Client: What is the target, and where does the nanobody meet it?

Consultant: It is a bacterial glutaredoxin family protein. The site takes in its N-terminal strand, a helical face and a loop near the C-terminus. All structures and effects on binding here are computed, with nothing measured.

Client: These are the starting sequences, each numbered straight through, without an antibody numbering scheme.

Target: MRIRLPRRKPPRPEADPAAGPALTLYRRNGCSLCDQAELVIAPLAARLGFRIERIDIESDDGLLKRYMFEIPVVAYAGRDLLAWPFSEARLEDALHSAIASG

Starting nanobody: QVQLVESGGGLVQAGGSLRLSCAASGSIPTFLAMGWYRQAPGKQRELVAVINIYGMEIYADSVEGRSTISSDNAKNTVYLQLSSLKPEDTAVYYCNAFTADLEVGGTPEDYWGQGTQVTVSS

What does leucine in place of the nanobody's Phe98, in CDR3, do?

Consultant: Predicted affinity is far lower. Phe98 lies against the target's Leu33, Gln36 and Trp84, and with leucine no reliable complex emerges. The broad aromatic ring probably fills that patch as a smaller side chain cannot.

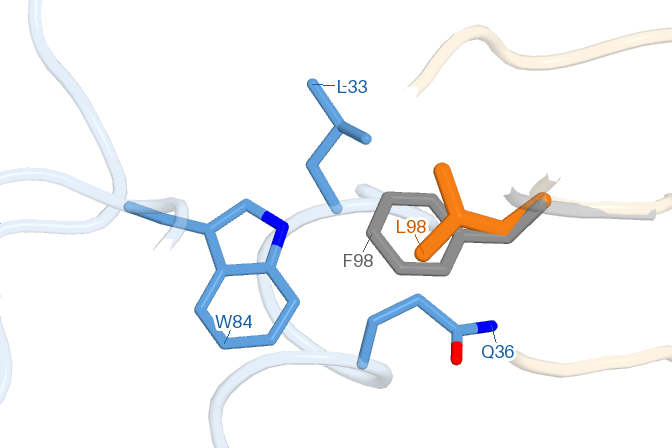
Leucine in place of Phe98, overlaid on the earlier pose by Leu33, Gln36 and Trp84, with the old side chain gray, the new orange and target residues blue. Only one of the repeated predictions is pictured each time, with dashes for its possible hydrogen bonds; the text goes by what most predictions agree on, which may be fewer bonds.

Client: And tyrosine in place of Gly106, also in CDR3?

Consultant: It is predicted to be very damaging. Gly106 only grazes the target's Pro85, so contacts hardly explain why the placement becomes uncertain. The loop may need glycine's flexibility.

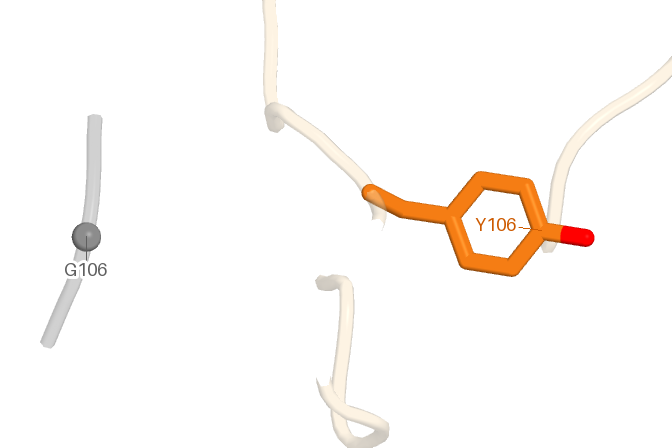
Tyrosine in place of Gly106, overlaid on the earlier pose, with no target residue close enough to draw.

Client: What about phenylalanine in place of Ile58, in CDR2?

Consultant: Computed binding goes down sharply. Ile58 rests against the target's Met1 and Leu39, whereas the variant has no dependable binding position. A rigid ring may be too bulky there.

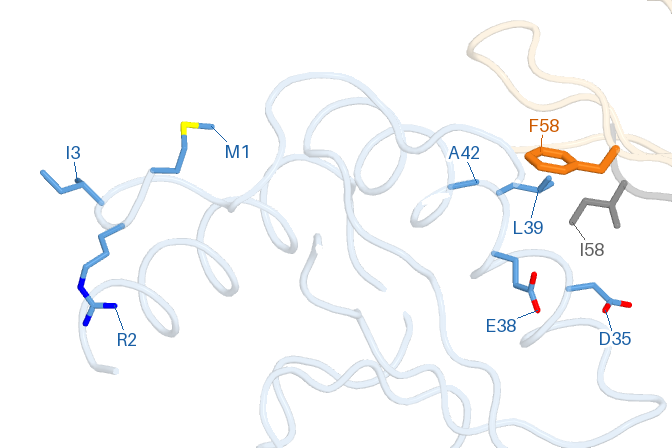
Phenylalanine in place of Ile58, near the target's Met1, Ile3 and Leu39.

Client: How does threonine in place of Pro108, in CDR3, fare?

Consultant: The predicted effect is negative. Proline touches the target's Leu33, Trp84 and Pro85, while threonine keeps only Pro85. The nanobody's Ala100 also loses Pro85, and its Leu102 loses a backbone hydrogen bond to the target's Arg90, suggesting that the loop shifts.

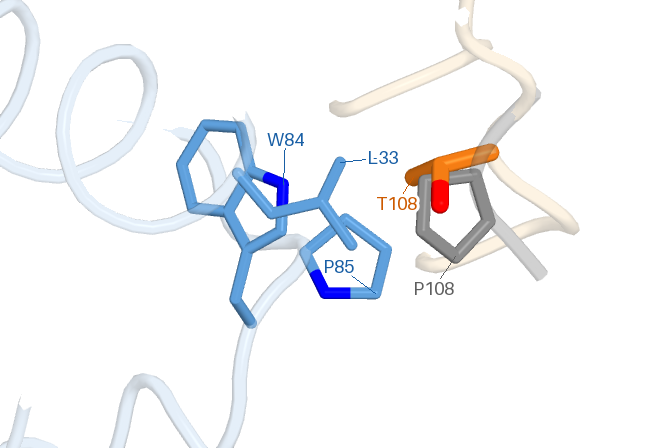
Threonine in place of Pro108, beside the target's Leu33, Trp84 and Pro85.

Client: The next step puts leucine in place of Gly55, in CDR2.

Consultant: Predicted affinity is much lower. Gly55 has no consistent target contact, yet the variant cannot be placed with confidence. The cause may lie in the shape of CDR2 itself.

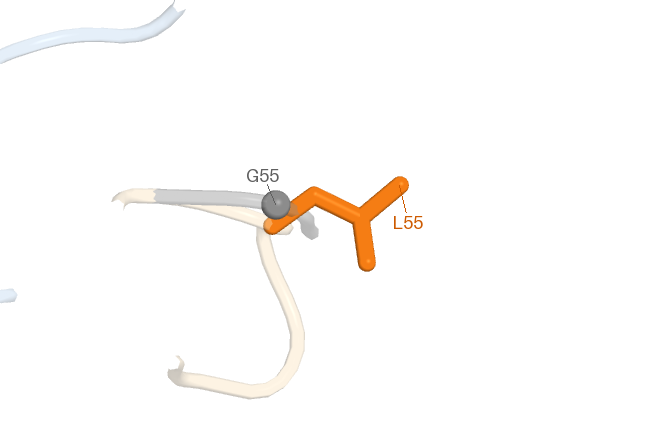
Leucine in place of Gly55, overlaid on the earlier pose, with no target residue within drawing range.

Client: What happens with valine in place of Phe98?

Consultant: Computed binding goes down steeply, and no convincing complex forms. Like leucine, valine is hydrophobic but lacks the ring, so greasiness alone seems insufficient against the target's Leu33, Gln36 and Trp84.

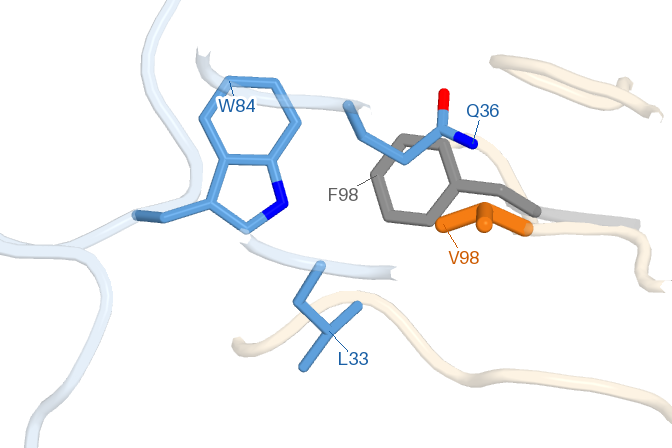
Valine in place of Phe98, overlaid on the earlier pose by the target's Leu33, Gln36 and Trp84.

Client: And glycine in place of Leu102, in CDR3?

Consultant: That is predicted to be severely damaging. Leu102 nestles against the target's Trp84, Pro85, Phe86 and Ser87, and its backbone hydrogen-bonds to Ser87 and Arg90. Glycine leaves the docking unresolved, probably because the side chain anchors that backbone.

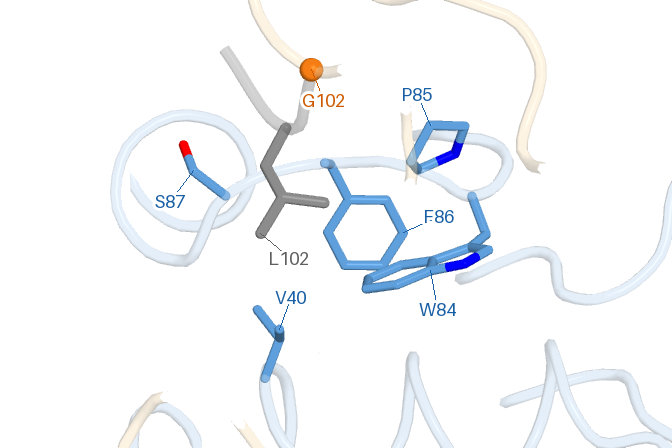
Glycine in place of Leu102, overlaid on the earlier pose by the target's Val40 and Trp84 to Ser87.

Client: What about glutamine in place of Met56, in CDR2?

Consultant: The predicted effect is strongly negative, with no trustworthy arrangement of the pair. Met56 covers the target's Leu39 and Pro43. Glutamine is similar in length, but its polar amide presumably suits that nonpolar surface poorly.

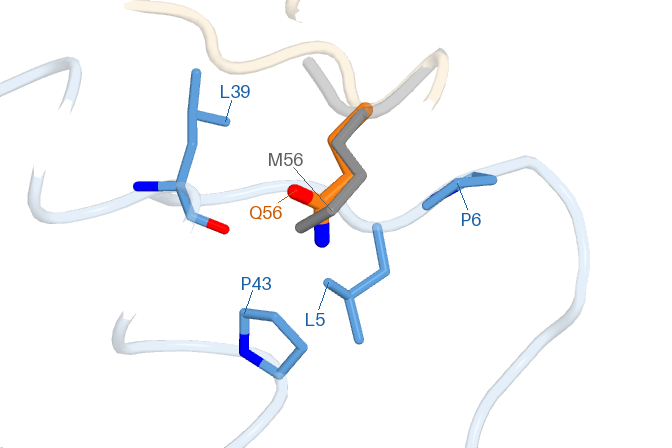
Glutamine in place of Met56, overlaid on the earlier pose by the target's Leu5, Pro6, Leu39 and Pro43.

Client: How about isoleucine in place of Pro108?

Consultant: Predicted affinity is far lower, and the binding mode becomes uncertain. Isoleucine is nonpolar, but may be too large for proline's spot beside the target's Leu33, Trp84 and Pro85.

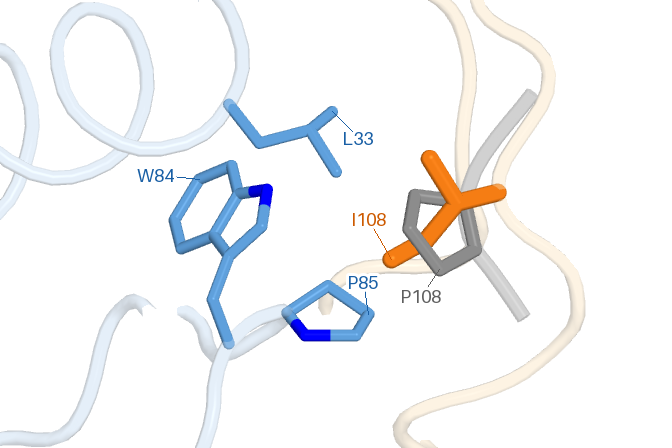
Isoleucine in place of Pro108, with the target's Leu33, Trp84 and Pro85.

Client: And alanine in place of Pro108?

Consultant: Computed binding goes down, though less than with isoleucine. Alanine keeps the target's Pro85 but loses Leu33 and Trp84, and the nanobody's Leu102 again loses its bond to Arg90. A methyl group probably fills too little space.

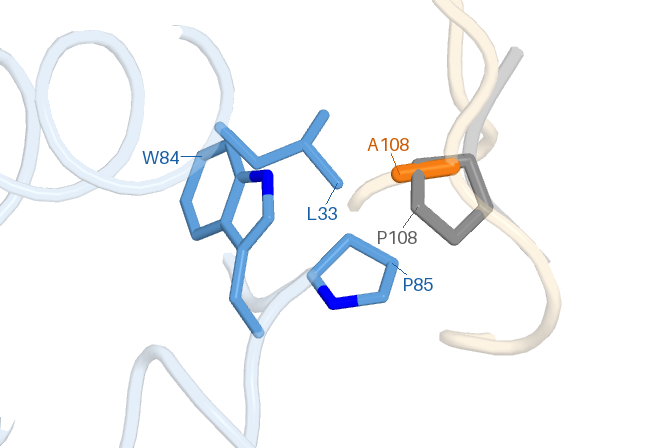
Alanine in place of Pro108, next to the target's Leu33, Trp84 and Pro85.

Client: What does asparagine in place of Leu102 do?

Consultant: It is predicted to be highly damaging, leaving no reliable complex. Asparagine is roughly leucine's size, so its polarity is the likely problem against the target's Trp84, Pro85 and Phe86.

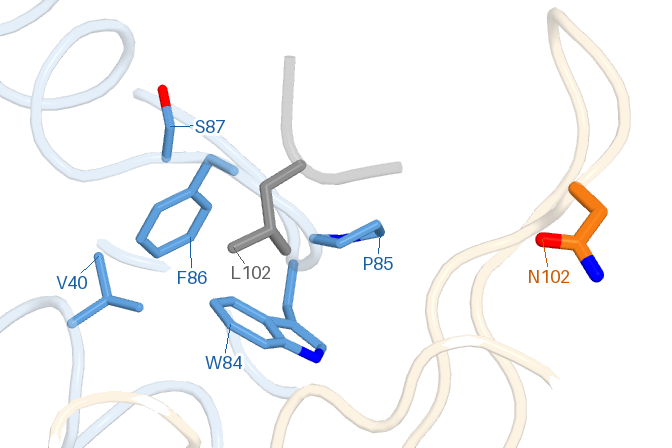
Asparagine in place of Leu102, overlaid on the earlier pose by the target's Val40 and Trp84 to Ser87.

Client: And threonine in place of Gly55?

Consultant: The predicted effect is again strongly negative, with the placement in doubt. No lost contact accounts for it. Since leucine fares similarly, the loop may need a backbone conformation that glycine adopts most easily.

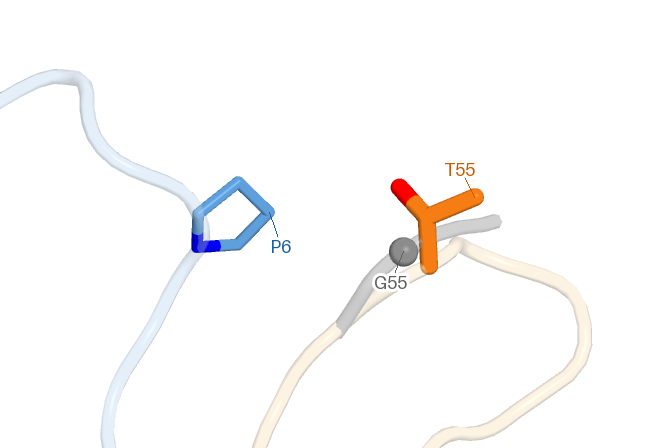
Threonine in place of Gly55, overlaid on the earlier pose near the target's Pro6.

Client: What about phenylalanine in place of Leu102?

Consultant: Computed binding goes down a long way, and the docking is unreliable. Taken with glycine and asparagine, this suggests that the target's Trp84 to Ser87 stretch needs leucine's shape as well as its nonpolar character.

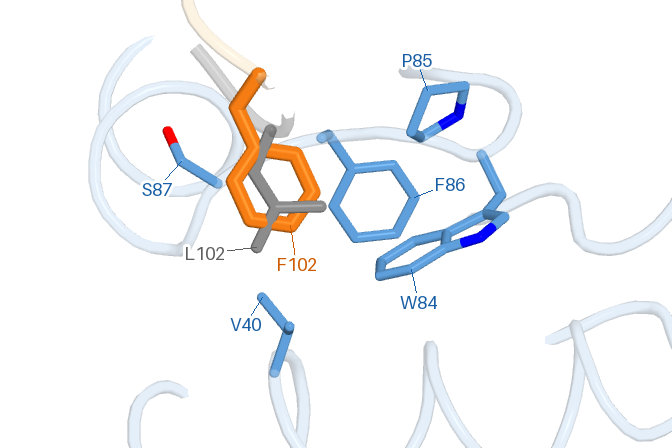
Phenylalanine in place of Leu102, by the target's Val40 and Trp84 to Ser87.

Client: How does glutamate in place of Asp110, in CDR3, fare?

Consultant: It is predicted to be advantageous, and this variant replaces the starting design as the current lead. Both residues hydrogen-bond to the target's Ser32 and touch Leu33. Meanwhile, the nanobody's framework Arg45 loses a hydrogen bond to the target's Gly30 backbone, but also no longer sits near the like-charged Arg28. Relief of that repulsion may contribute.

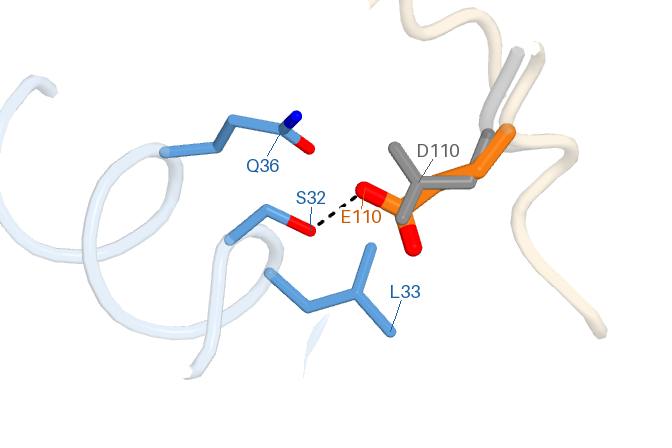
Glutamate in place of Asp110, with the target's Ser32, Leu33 and Gln36.

Client: On that lead, what does methionine in place of Glu57, in CDR2, do?

Consultant: Predicted affinity is higher, so the change is carried forward. In the current lead, Glu57 lies against the target's Arg2, forms a salt bridge with it, and makes backbone hydrogen bonds with Met1 and Ile3. Methionine merely brushes Arg4 and Leu39, so these contacts do not explain the gain.

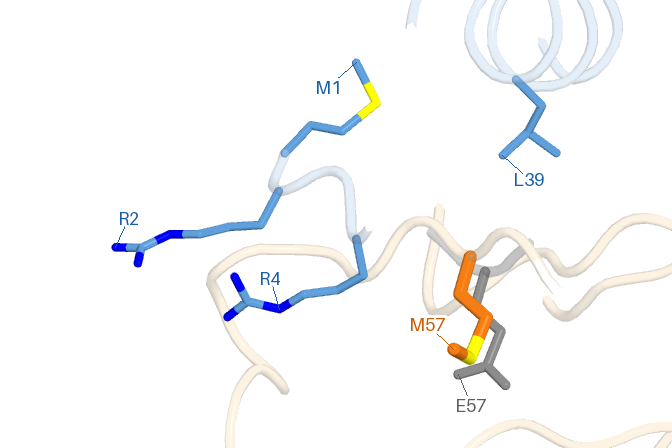
Methionine in place of Glu57, near the target's Met1, Arg2, Arg4 and Leu39.

Client: And leucine in place of Ile58?

Consultant: Computed binding goes up, and this change joins the current lead. Isoleucine by now touches the target's Ile3 and Leu39. Leucine gives up Leu39 but meets Met1, Arg2, Ile3, Asp35 and Glu38. Branching farther from the backbone may let it fit between strand and helix without phenylalanine's bulk.

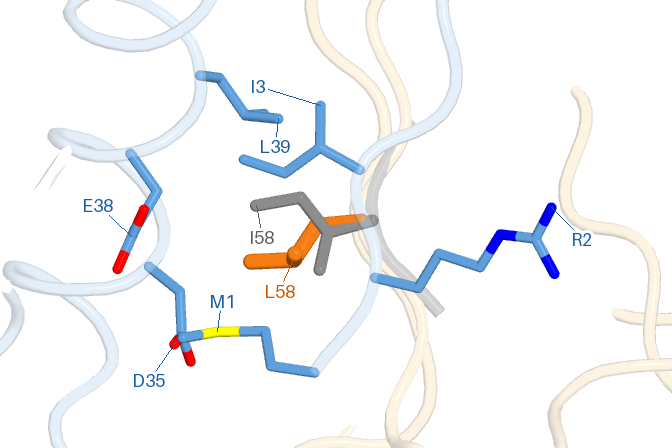
Leucine in place of Ile58, among the target's Met1, Arg2, Ile3, Asp35, Glu38 and Leu39.

Client: What about valine in place of Pro108?

Consultant: It is predicted to be tolerated, with essentially no difference, so the current lead keeps proline. Both touch the target's Leu33 and Pro85. The nanobody's Glu110 gains a hydrogen bond to Gln36, while its Phe98 loses Leu33. Valine may best mimic proline's compact, nonpolar bulk, though the other replacements were made on the starting design.

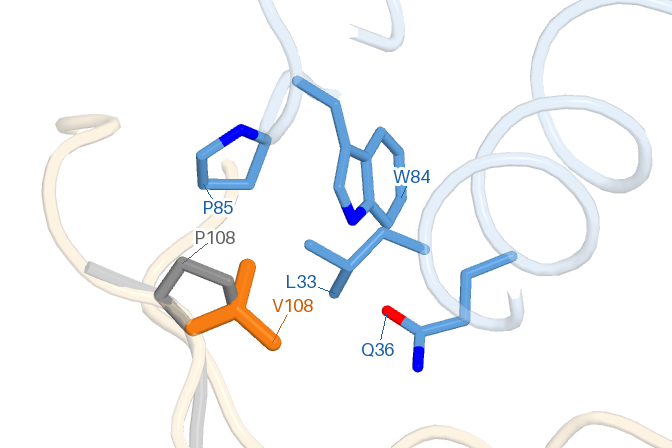
Valine in place of Pro108, with the target's Leu33, Gln36, Trp84 and Pro85.

Client: Which design is best overall?

Consultant: The one combining Met57, Leu58 and Glu110. Its predicted affinity is far higher than at the start, and its interface is modelled with confidence.

Final nanobody: QVQLVESGGGLVQAGGSLRLSCAASGSIPTFLAMGWYRQAPGKQRELVAVINIYGMMLYADSVEGRSTISSDNAKNTVYLQLSSLKPEDTAVYYCNAFTADLEVGGTPEEYWGQGTQVTVSS

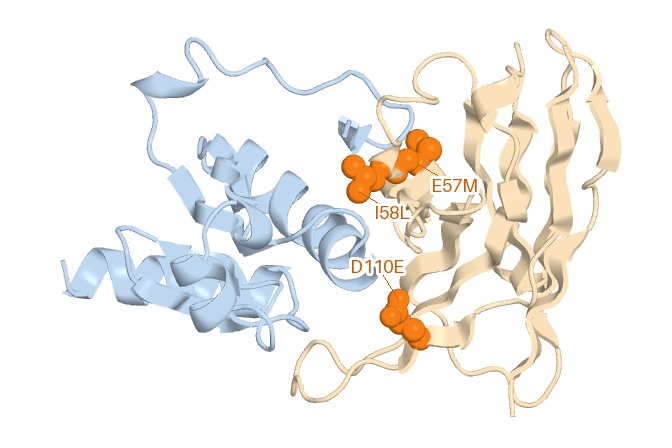
The final complex, with the target pale blue, the nanobody pale orange and the changed side chains as orange spheres.

Client: So what does this target want from a binder?

Consultant: The predictions favor well-fitted nonpolar side chains. In CDR3, that means aromatic Phe98 against the target's Leu33, Gln36 and Trp84, Leu102 along its Trp84 to Ser87 loop, and proline or valine at 108. In CDR2, it means Met56 over the target's Leu39 and Pro43, and Leu58 between strand and helix.

Hydrogen bonds complete the modelled interface: the backbones of the nanobody's Met57 and Tyr59 pair with the target's Arg4 and Arg2, Tyr37 bonds to its Asp35, and Glu110 to its Ser32. Glutamate is preferred to aspartate at 110, and methionine to glutamate at 57.

The predictions argue against smaller aliphatic residues at 98, polar amides at 56 or 102, phenylalanine at 58 or 102, glycine at 102, and alanine, threonine or isoleucine at 108. They also favor keeping Gly55 and Gly106, although neither makes much contact.